User: The target is a transcriptional regulator from Burkholderiaceae, possibly just one domain of it: MRSDSTRFRIDPTPRRADGEYMAHARISANRADGSEYDVHMSGDLAGFELREDAIDYAKGWAQQWLHARFG

The starting design is an 82-residue minibinder: SERVSRALDEGFFKVLDAAPDIAKAHPGRDDARRAFRRAMDETEQEVLRLLGPENERIVRADWALLREALSYVFEQVLDAQS

Co-folded model of the target and the binder:
Amino acid sequence: MRSDSTRFRIDPTPRRADGEYMAHARISANRADGSEYDVHMSGDLAGFELREDAIDYAKGWAQQWLHARFG
Amino acid sequence: SERVSRALDEGFFKVLDAAPDIAKAHPGRDDARRAFRRAMDETEQEVLRLLGPENERIVRADWALLREALSYVFEQVLDAQS
């Protein structure tokens, strides 16, 4: 996406809850040595019937979170 | 601007990359947190010097958000070393 995302990773893996896919985002940053630290965990965002919809929602949310902080 | 974004980005990763060494140098958690806060403050001042006074307001605002992310990282670093 943007140049600032080259050292950031978004993990949009949903949580499975009550027959739904809960959108959730884990945002991490890579250190120069290749190790990785979480910089933010969204918590539960919104529930979806389709896994891909939960993933798309979490990706958009995380991209906005990063944009607000890193441009 | 791209120049401001790049300077903040570089500052963020400079501090991120230093976090394990800072934690290791200060066995007490409160001392480690103070040392890390100093590193964040020093880096903010470096960015302000680089970009000049016309960017001070945006640098201070954006750096405050980066402090939150860096503090979250530093707690993980402390937990991993305990």

Where do they meet?

Reply: The binder's first helix lies against target residues including Arg7, Phe8, Ala29 and Arg31. Its third helix covers the target strand from Tyr37 to Val39 and reaches Arg69 and Phe70 on a target helix. These structures and all mutation effects are computed, not measured by experiment.

User: Assume Q76H is introduced into the binder. Is binding predicted to drop?

Reply: Yes, it is predicted to drop. Binder Gln76 rests against target Tyr37 and hydrogen-bonds to the backbone of Asp38. The mutant has no reliable predicted placement, so I can only infer that a rigid histidine ring fails to reproduce the flexible amide's bond.

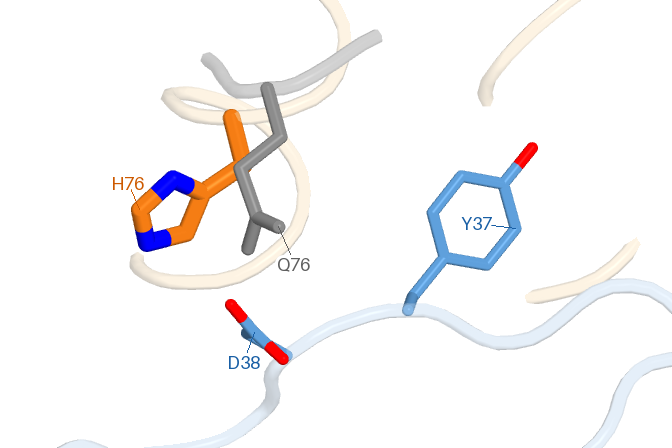
Q76H is shown with the old side chain in gray, the new one in orange, and target Tyr37 and Asp38 in blue. These views use one predicted model apiece and draw its polar contacts as dashes; some don't hold up in repeat predictions, and the text doesn't count them.

User: Is the A69G mutant expected to keep, gain or lose binding?

Reply: It is expected to lose binding. Binder Ala69, in the third helix, only grazes target Val39 and Trp65. With glycine, the binder sits differently and forms a backbone-to-backbone hydrogen bond with target Arg69. Glycine's tendency to destabilize helices may outweigh that bond.

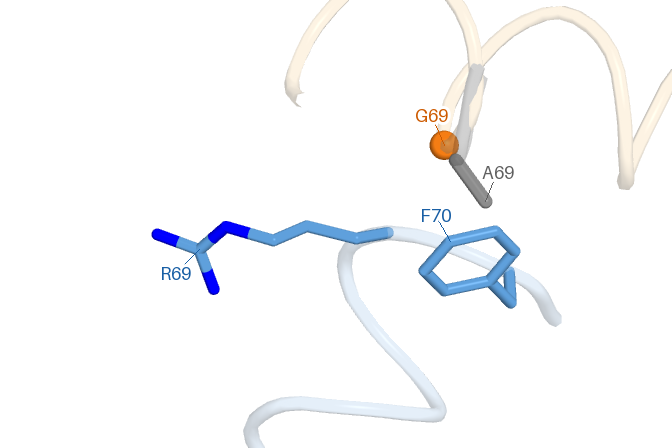
A69G is shown near target Arg69 and Phe70, with the old binder laid onto the new pose.

User: If we introduce Y72T, should we expect the binder to improve?

Reply: No, expect a large decline. Binder Tyr72 lies against Asp38 and Val39 on the target strand, while the mutant has no dependable docking. Threonine is probably too short to cover that surface, and its branching near the backbone suits helices poorly.

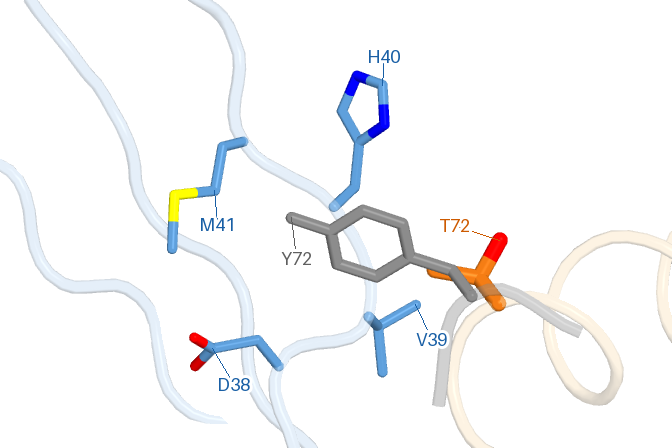
Y72T is shown beside target Asp38, Val39, His40 and Met41.

User: Does L65F bind more tightly or more loosely than the working design, which is still the starting sequence?

Reply: More loosely, by prediction. Binder Leu65 leans on target Arg69 from the third helix. The mutant's placement is uncertain, but a broad aromatic ring may fit badly where leucine nestles against arginine.

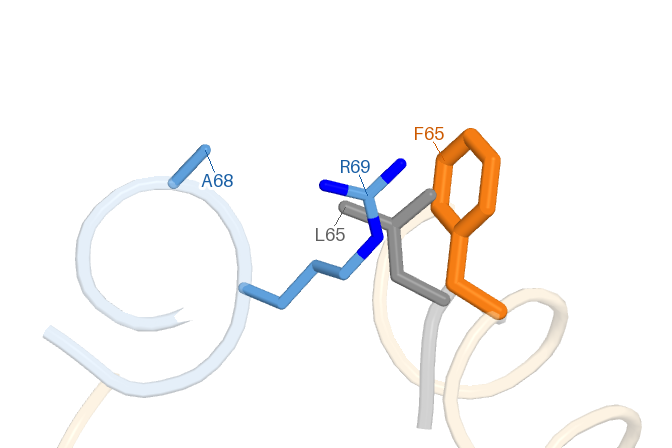
L65F is shown beside target Ala68 and Arg69.

User: Suppose we make F13D. Is binding predicted to drop?

Reply: Yes, it is predicted to drop sharply. Binder Phe13, in the first helix, contacts target Arg7, Phe8 and Ala29, and no convincing complex emerges with aspartate. A short, charged group presumably serves this largely nonpolar patch poorly, even with an arginine nearby.

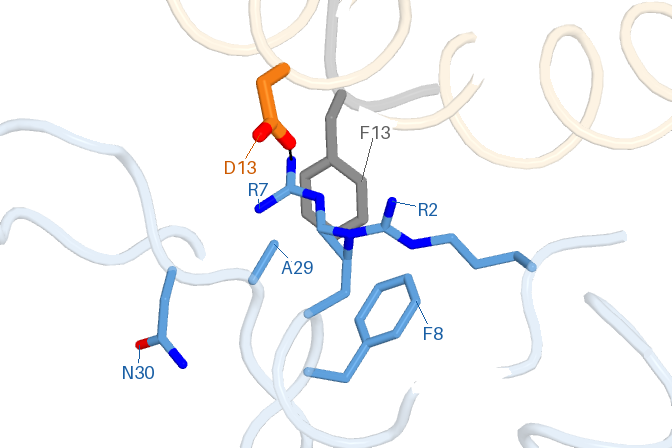
F13D is shown among target Arg7, Phe8, Ala29 and Asn30.

User: Should Y72S keep, gain or lose binding?

Reply: It is predicted to lose binding. Serine removes the binder ring that meets target Asp38 and Val39, leaving the binding arrangement unresolved. Since serine is unbranched, lost coverage is a better shared explanation for this position than threonine's branching.

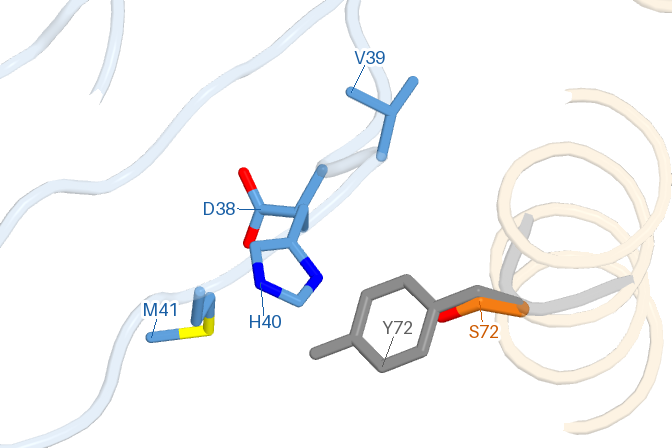
Y72S is shown along the target stretch from Asp38 to Met41.

User: With Y72M, should we expect an improvement?

Reply: No, expect a steep decline. Methionine is long and hydrophobic, yet it too yields no trustworthy model to compare with tyrosine's fit on target Asp38 and Val39. Together, the replacements suggest that this strand favors tyrosine's flat ring, perhaps with its hydroxyl.

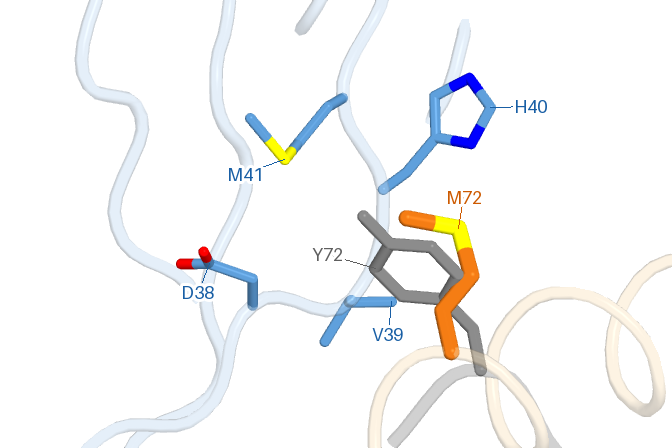
Y72M is shown facing target Asp38, Val39, His40 and Met41.

User: Does L66I hold the target more tightly or more loosely than the working design?

Reply: More tightly, the prediction says, so L66I is carried forward. Both side chains reach from the third helix to target Arg69 and Phe70. Elsewhere, binder Ser5 gains a hydrogen bond to the target's Phe70 backbone, while binder Leu16 and Ala69 settle against target Tyr37 and Trp65, respectively. Isoleucine's shape may seat the whole binder better.

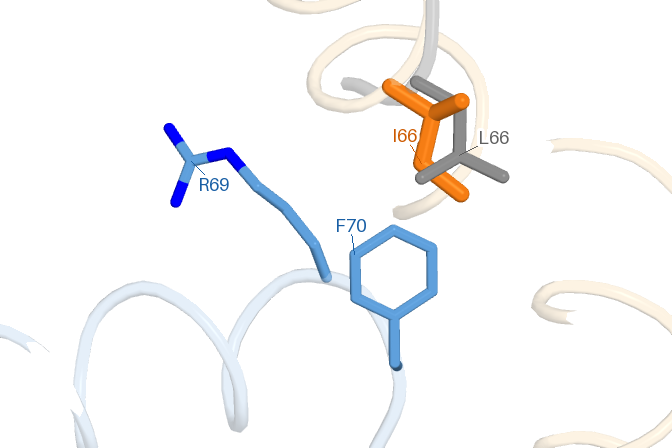
L66I is shown beside target Arg69 and Phe70.

User: Assume D17Y is added. Is binding predicted to fall?

Reply: No, it is predicted to stay about level, and the binder keeps Asp17. This first-helix aspartate forms a salt bridge with target Arg7 and a hydrogen bond to the Ala32 backbone. Tyrosine instead lies against target Arg31 and Ala32, apparently an even trade of polar bonds for packing.

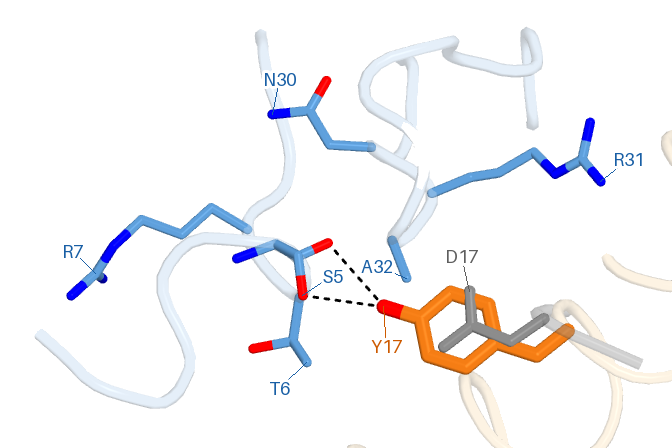
D17Y is shown near target Arg7, Asn30, Arg31 and Ala32.

User: Is D9M expected to keep, gain or lose binding?

Reply: It is expected to gain a great deal, and it joins the working design. Binder Asp9, in the first helix, only brushes target Phe8 and Phe70, and in the starting design it sits near the like-charged target Asp4. Methionine packs against all three, although binder Leu16 loses contact with target Tyr37. Relief of repulsion, added hydrophobic contact or both could explain the gain.

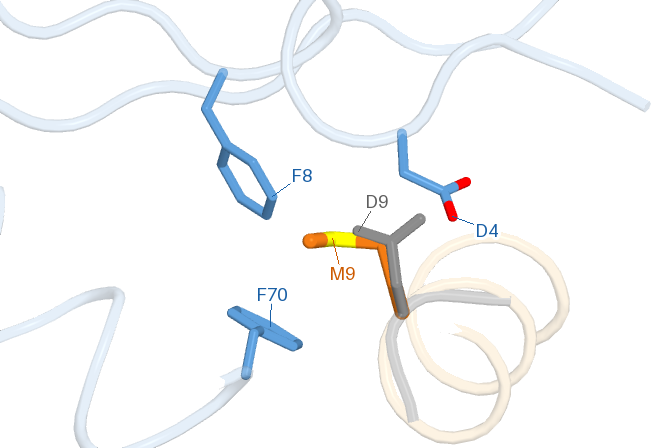
D9M is shown among target Asp4, Phe8 and Phe70.

User: If we add D62L, should the binder improve?

Reply: No, expect a large decline. Binder Asp62, in the third helix, makes only glancing contact with target Ala68 and Arg69, and the mutant cannot be placed with confidence. Such light contacts do not explain so large a loss.

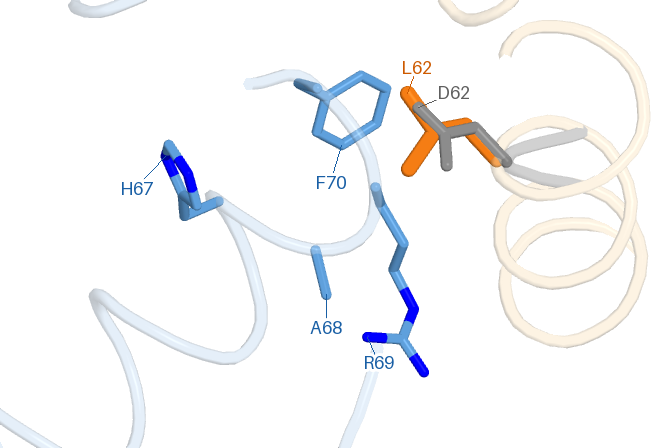
D62L is shown near target His67 through Phe70, with the mutant laid onto the earlier design's pose.

User: Does D62K bind more tightly or more loosely than the working design?

Reply: It is predicted to bind more tightly, and it is kept. Where aspartate hardly reaches, binder Lys62 hydrogen-bonds to the backbones of target His67 and Ala68 and lies along Arg69. Binder Ser5 adds a bond to the target's Gly71 backbone, while binder Met9 leaves target Asp4. Lysine's amine plausibly caps the exposed carbonyls at the end of the target helix, which neither aspartate nor leucine can do.

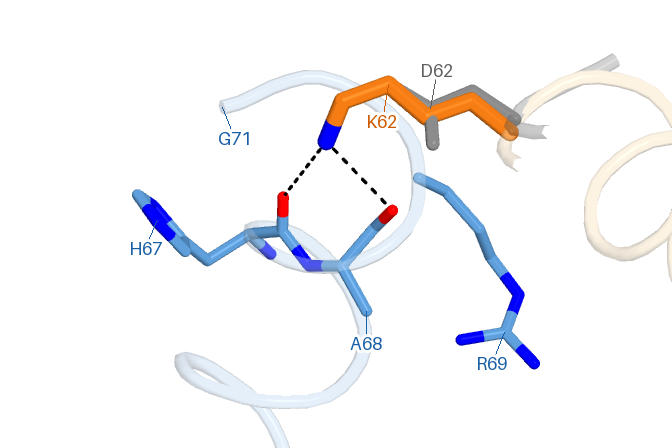
D62K is shown beside target His67, Ala68, Arg69 and Gly71.

User: Suppose S5T is introduced. Is binding predicted to drop?

Reply: No, it is predicted to hold roughly steady, so serine stays. Binder Ser5, early in the first helix, hydrogen-bonds to the backbones of target Phe70 and Gly71. Threonine keeps the Phe70 bond and presses against that residue, which may offset losing the other bond.

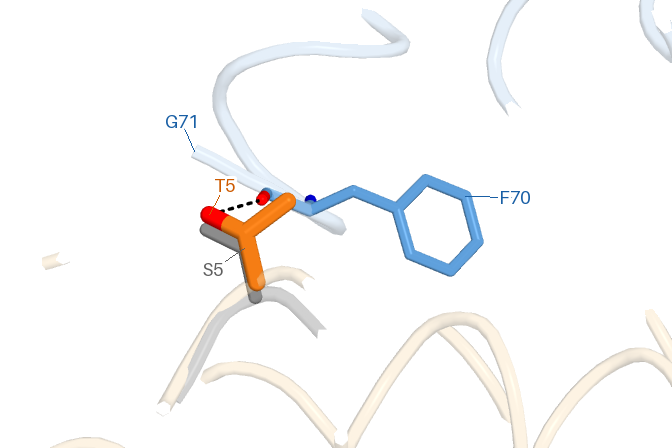
S5T is shown next to target Phe70 and Gly71.

User: Should M9A keep, gain or lose binding?

Reply: It is expected to keep about the same binding, and binder Met9 remains. Alanine gives up methionine's packing against target Phe8 and Phe70, only skimming Asp4 and Phe70. This suggests that D9M owes its benefit more to removing aspartate than to adding bulk.

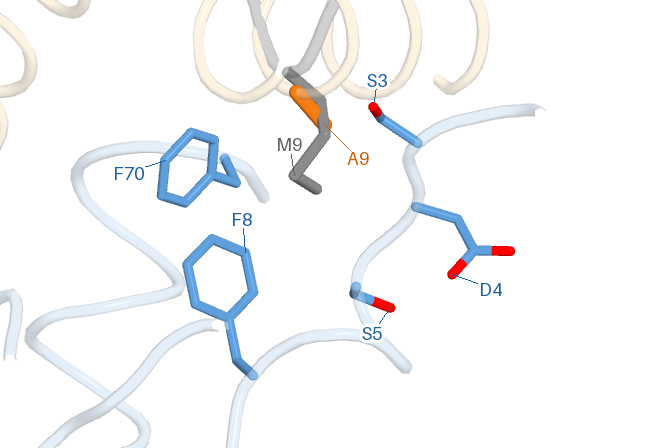
M9A is shown near target Asp4, Phe8 and Phe70.

User: If we introduce R6I, should we expect an improvement?

Reply: No, expect no meaningful change, so arginine is retained. Binder Arg6, in the first helix, scarcely meets target Ser3, and isoleucine finds no consistent partner. The position appears peripheral.

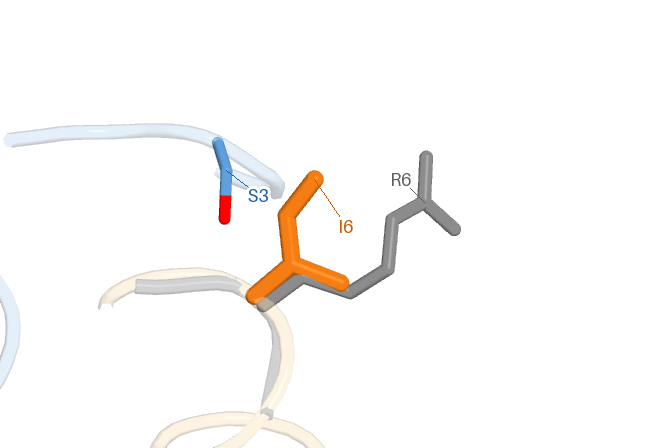
R6I is shown with target Ser3.

User: Is F13Y a tighter or looser binder than the working design?

Reply: Tighter, as computed, and it is carried forward. Binder Phe13 rests on target Arg7, Phe8 and Ala29, whereas tyrosine lies against Arg7 and Asn30 and hydrogen-bonds to both backbones. Binder Phe12 also gains contact with target Val39, and binder Asp17 forms a salt bridge with target Arg31. Unlike aspartate at this position, tyrosine adds polarity while preserving the ring, which probably explains their opposite outcomes.

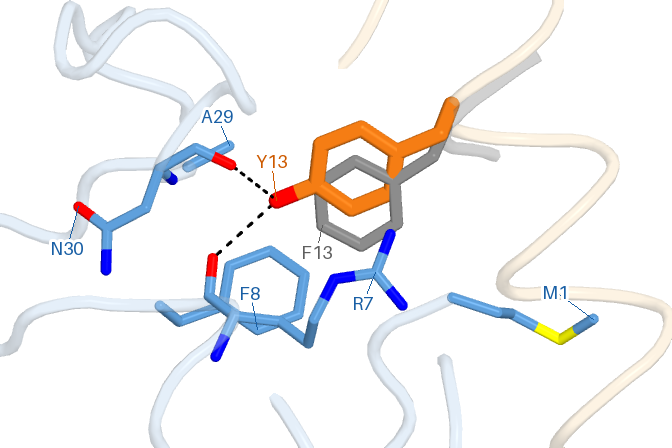
F13Y is shown among target Arg7, Phe8, Ala29 and Asn30.

User: Assume we make F12M. Is binding predicted to drop?

Reply: Yes, a drop is predicted, so phenylalanine stays. From the first helix, binder Phe12 spans target Phe8, Ala29, Val39 and Phe70. Methionine keeps only Phe8 and Phe70, though binder Tyr13 picks up target Ala29. The ring seems to fill this hydrophobic patch more completely.

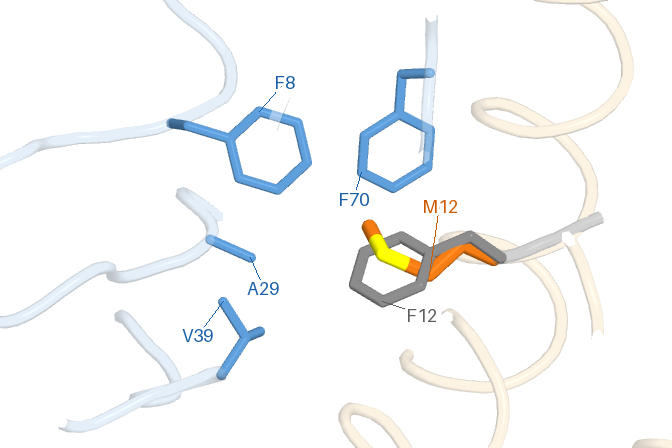
F12M is shown among target Phe8, Ala29, Val39 and Phe70.

User: Which design ranks best overall?

Reply: The one combining L66I, D9M, D62K and F13Y is predicted to bind far better than the start, with a confidently modelled interface. Its sequence is: SERVSRALMEGFYKVLDAAPDIAKAHPGRDDARRAFRRAMDETEQEVLRLLGPENERIVRAKWALIREALSYVFEQVLDAQS

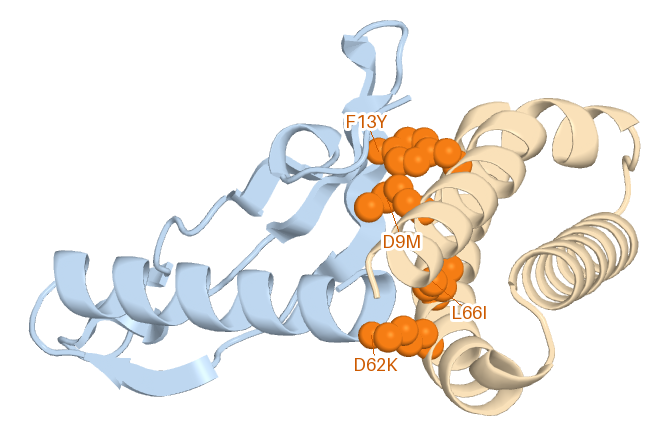
The final complex is shown with the target in pale blue, the binder in pale orange and side chains that differ from the start as orange spheres.

User: What does this target want from a binder?

Reply: The predictions favor an aromatic core: binder Phe12 on the hydrophobic patch around target Phe8 and Phe70, binder Tyr13 between target Arg7 and Asn30, and binder Tyr72 along the target strand from Asp38 to Met41. Beside it, aliphatic side chains such as binder Leu65 and Ile66 suit the surface around target Arg69.

They also favor side chains that hydrogen-bond to the target's backbone, as binder Tyr13, Lys62 and Gln76 do. Binder positions 5, 6 and 17 tolerate the replacements tried, and position 9 does about as well with alanine as with methionine.

On the binder, the predictions argue against aspartate at 9 or 13, losing the ring at 12 or 72, leucine at 62, phenylalanine at 65, glycine at 69 and histidine at 76.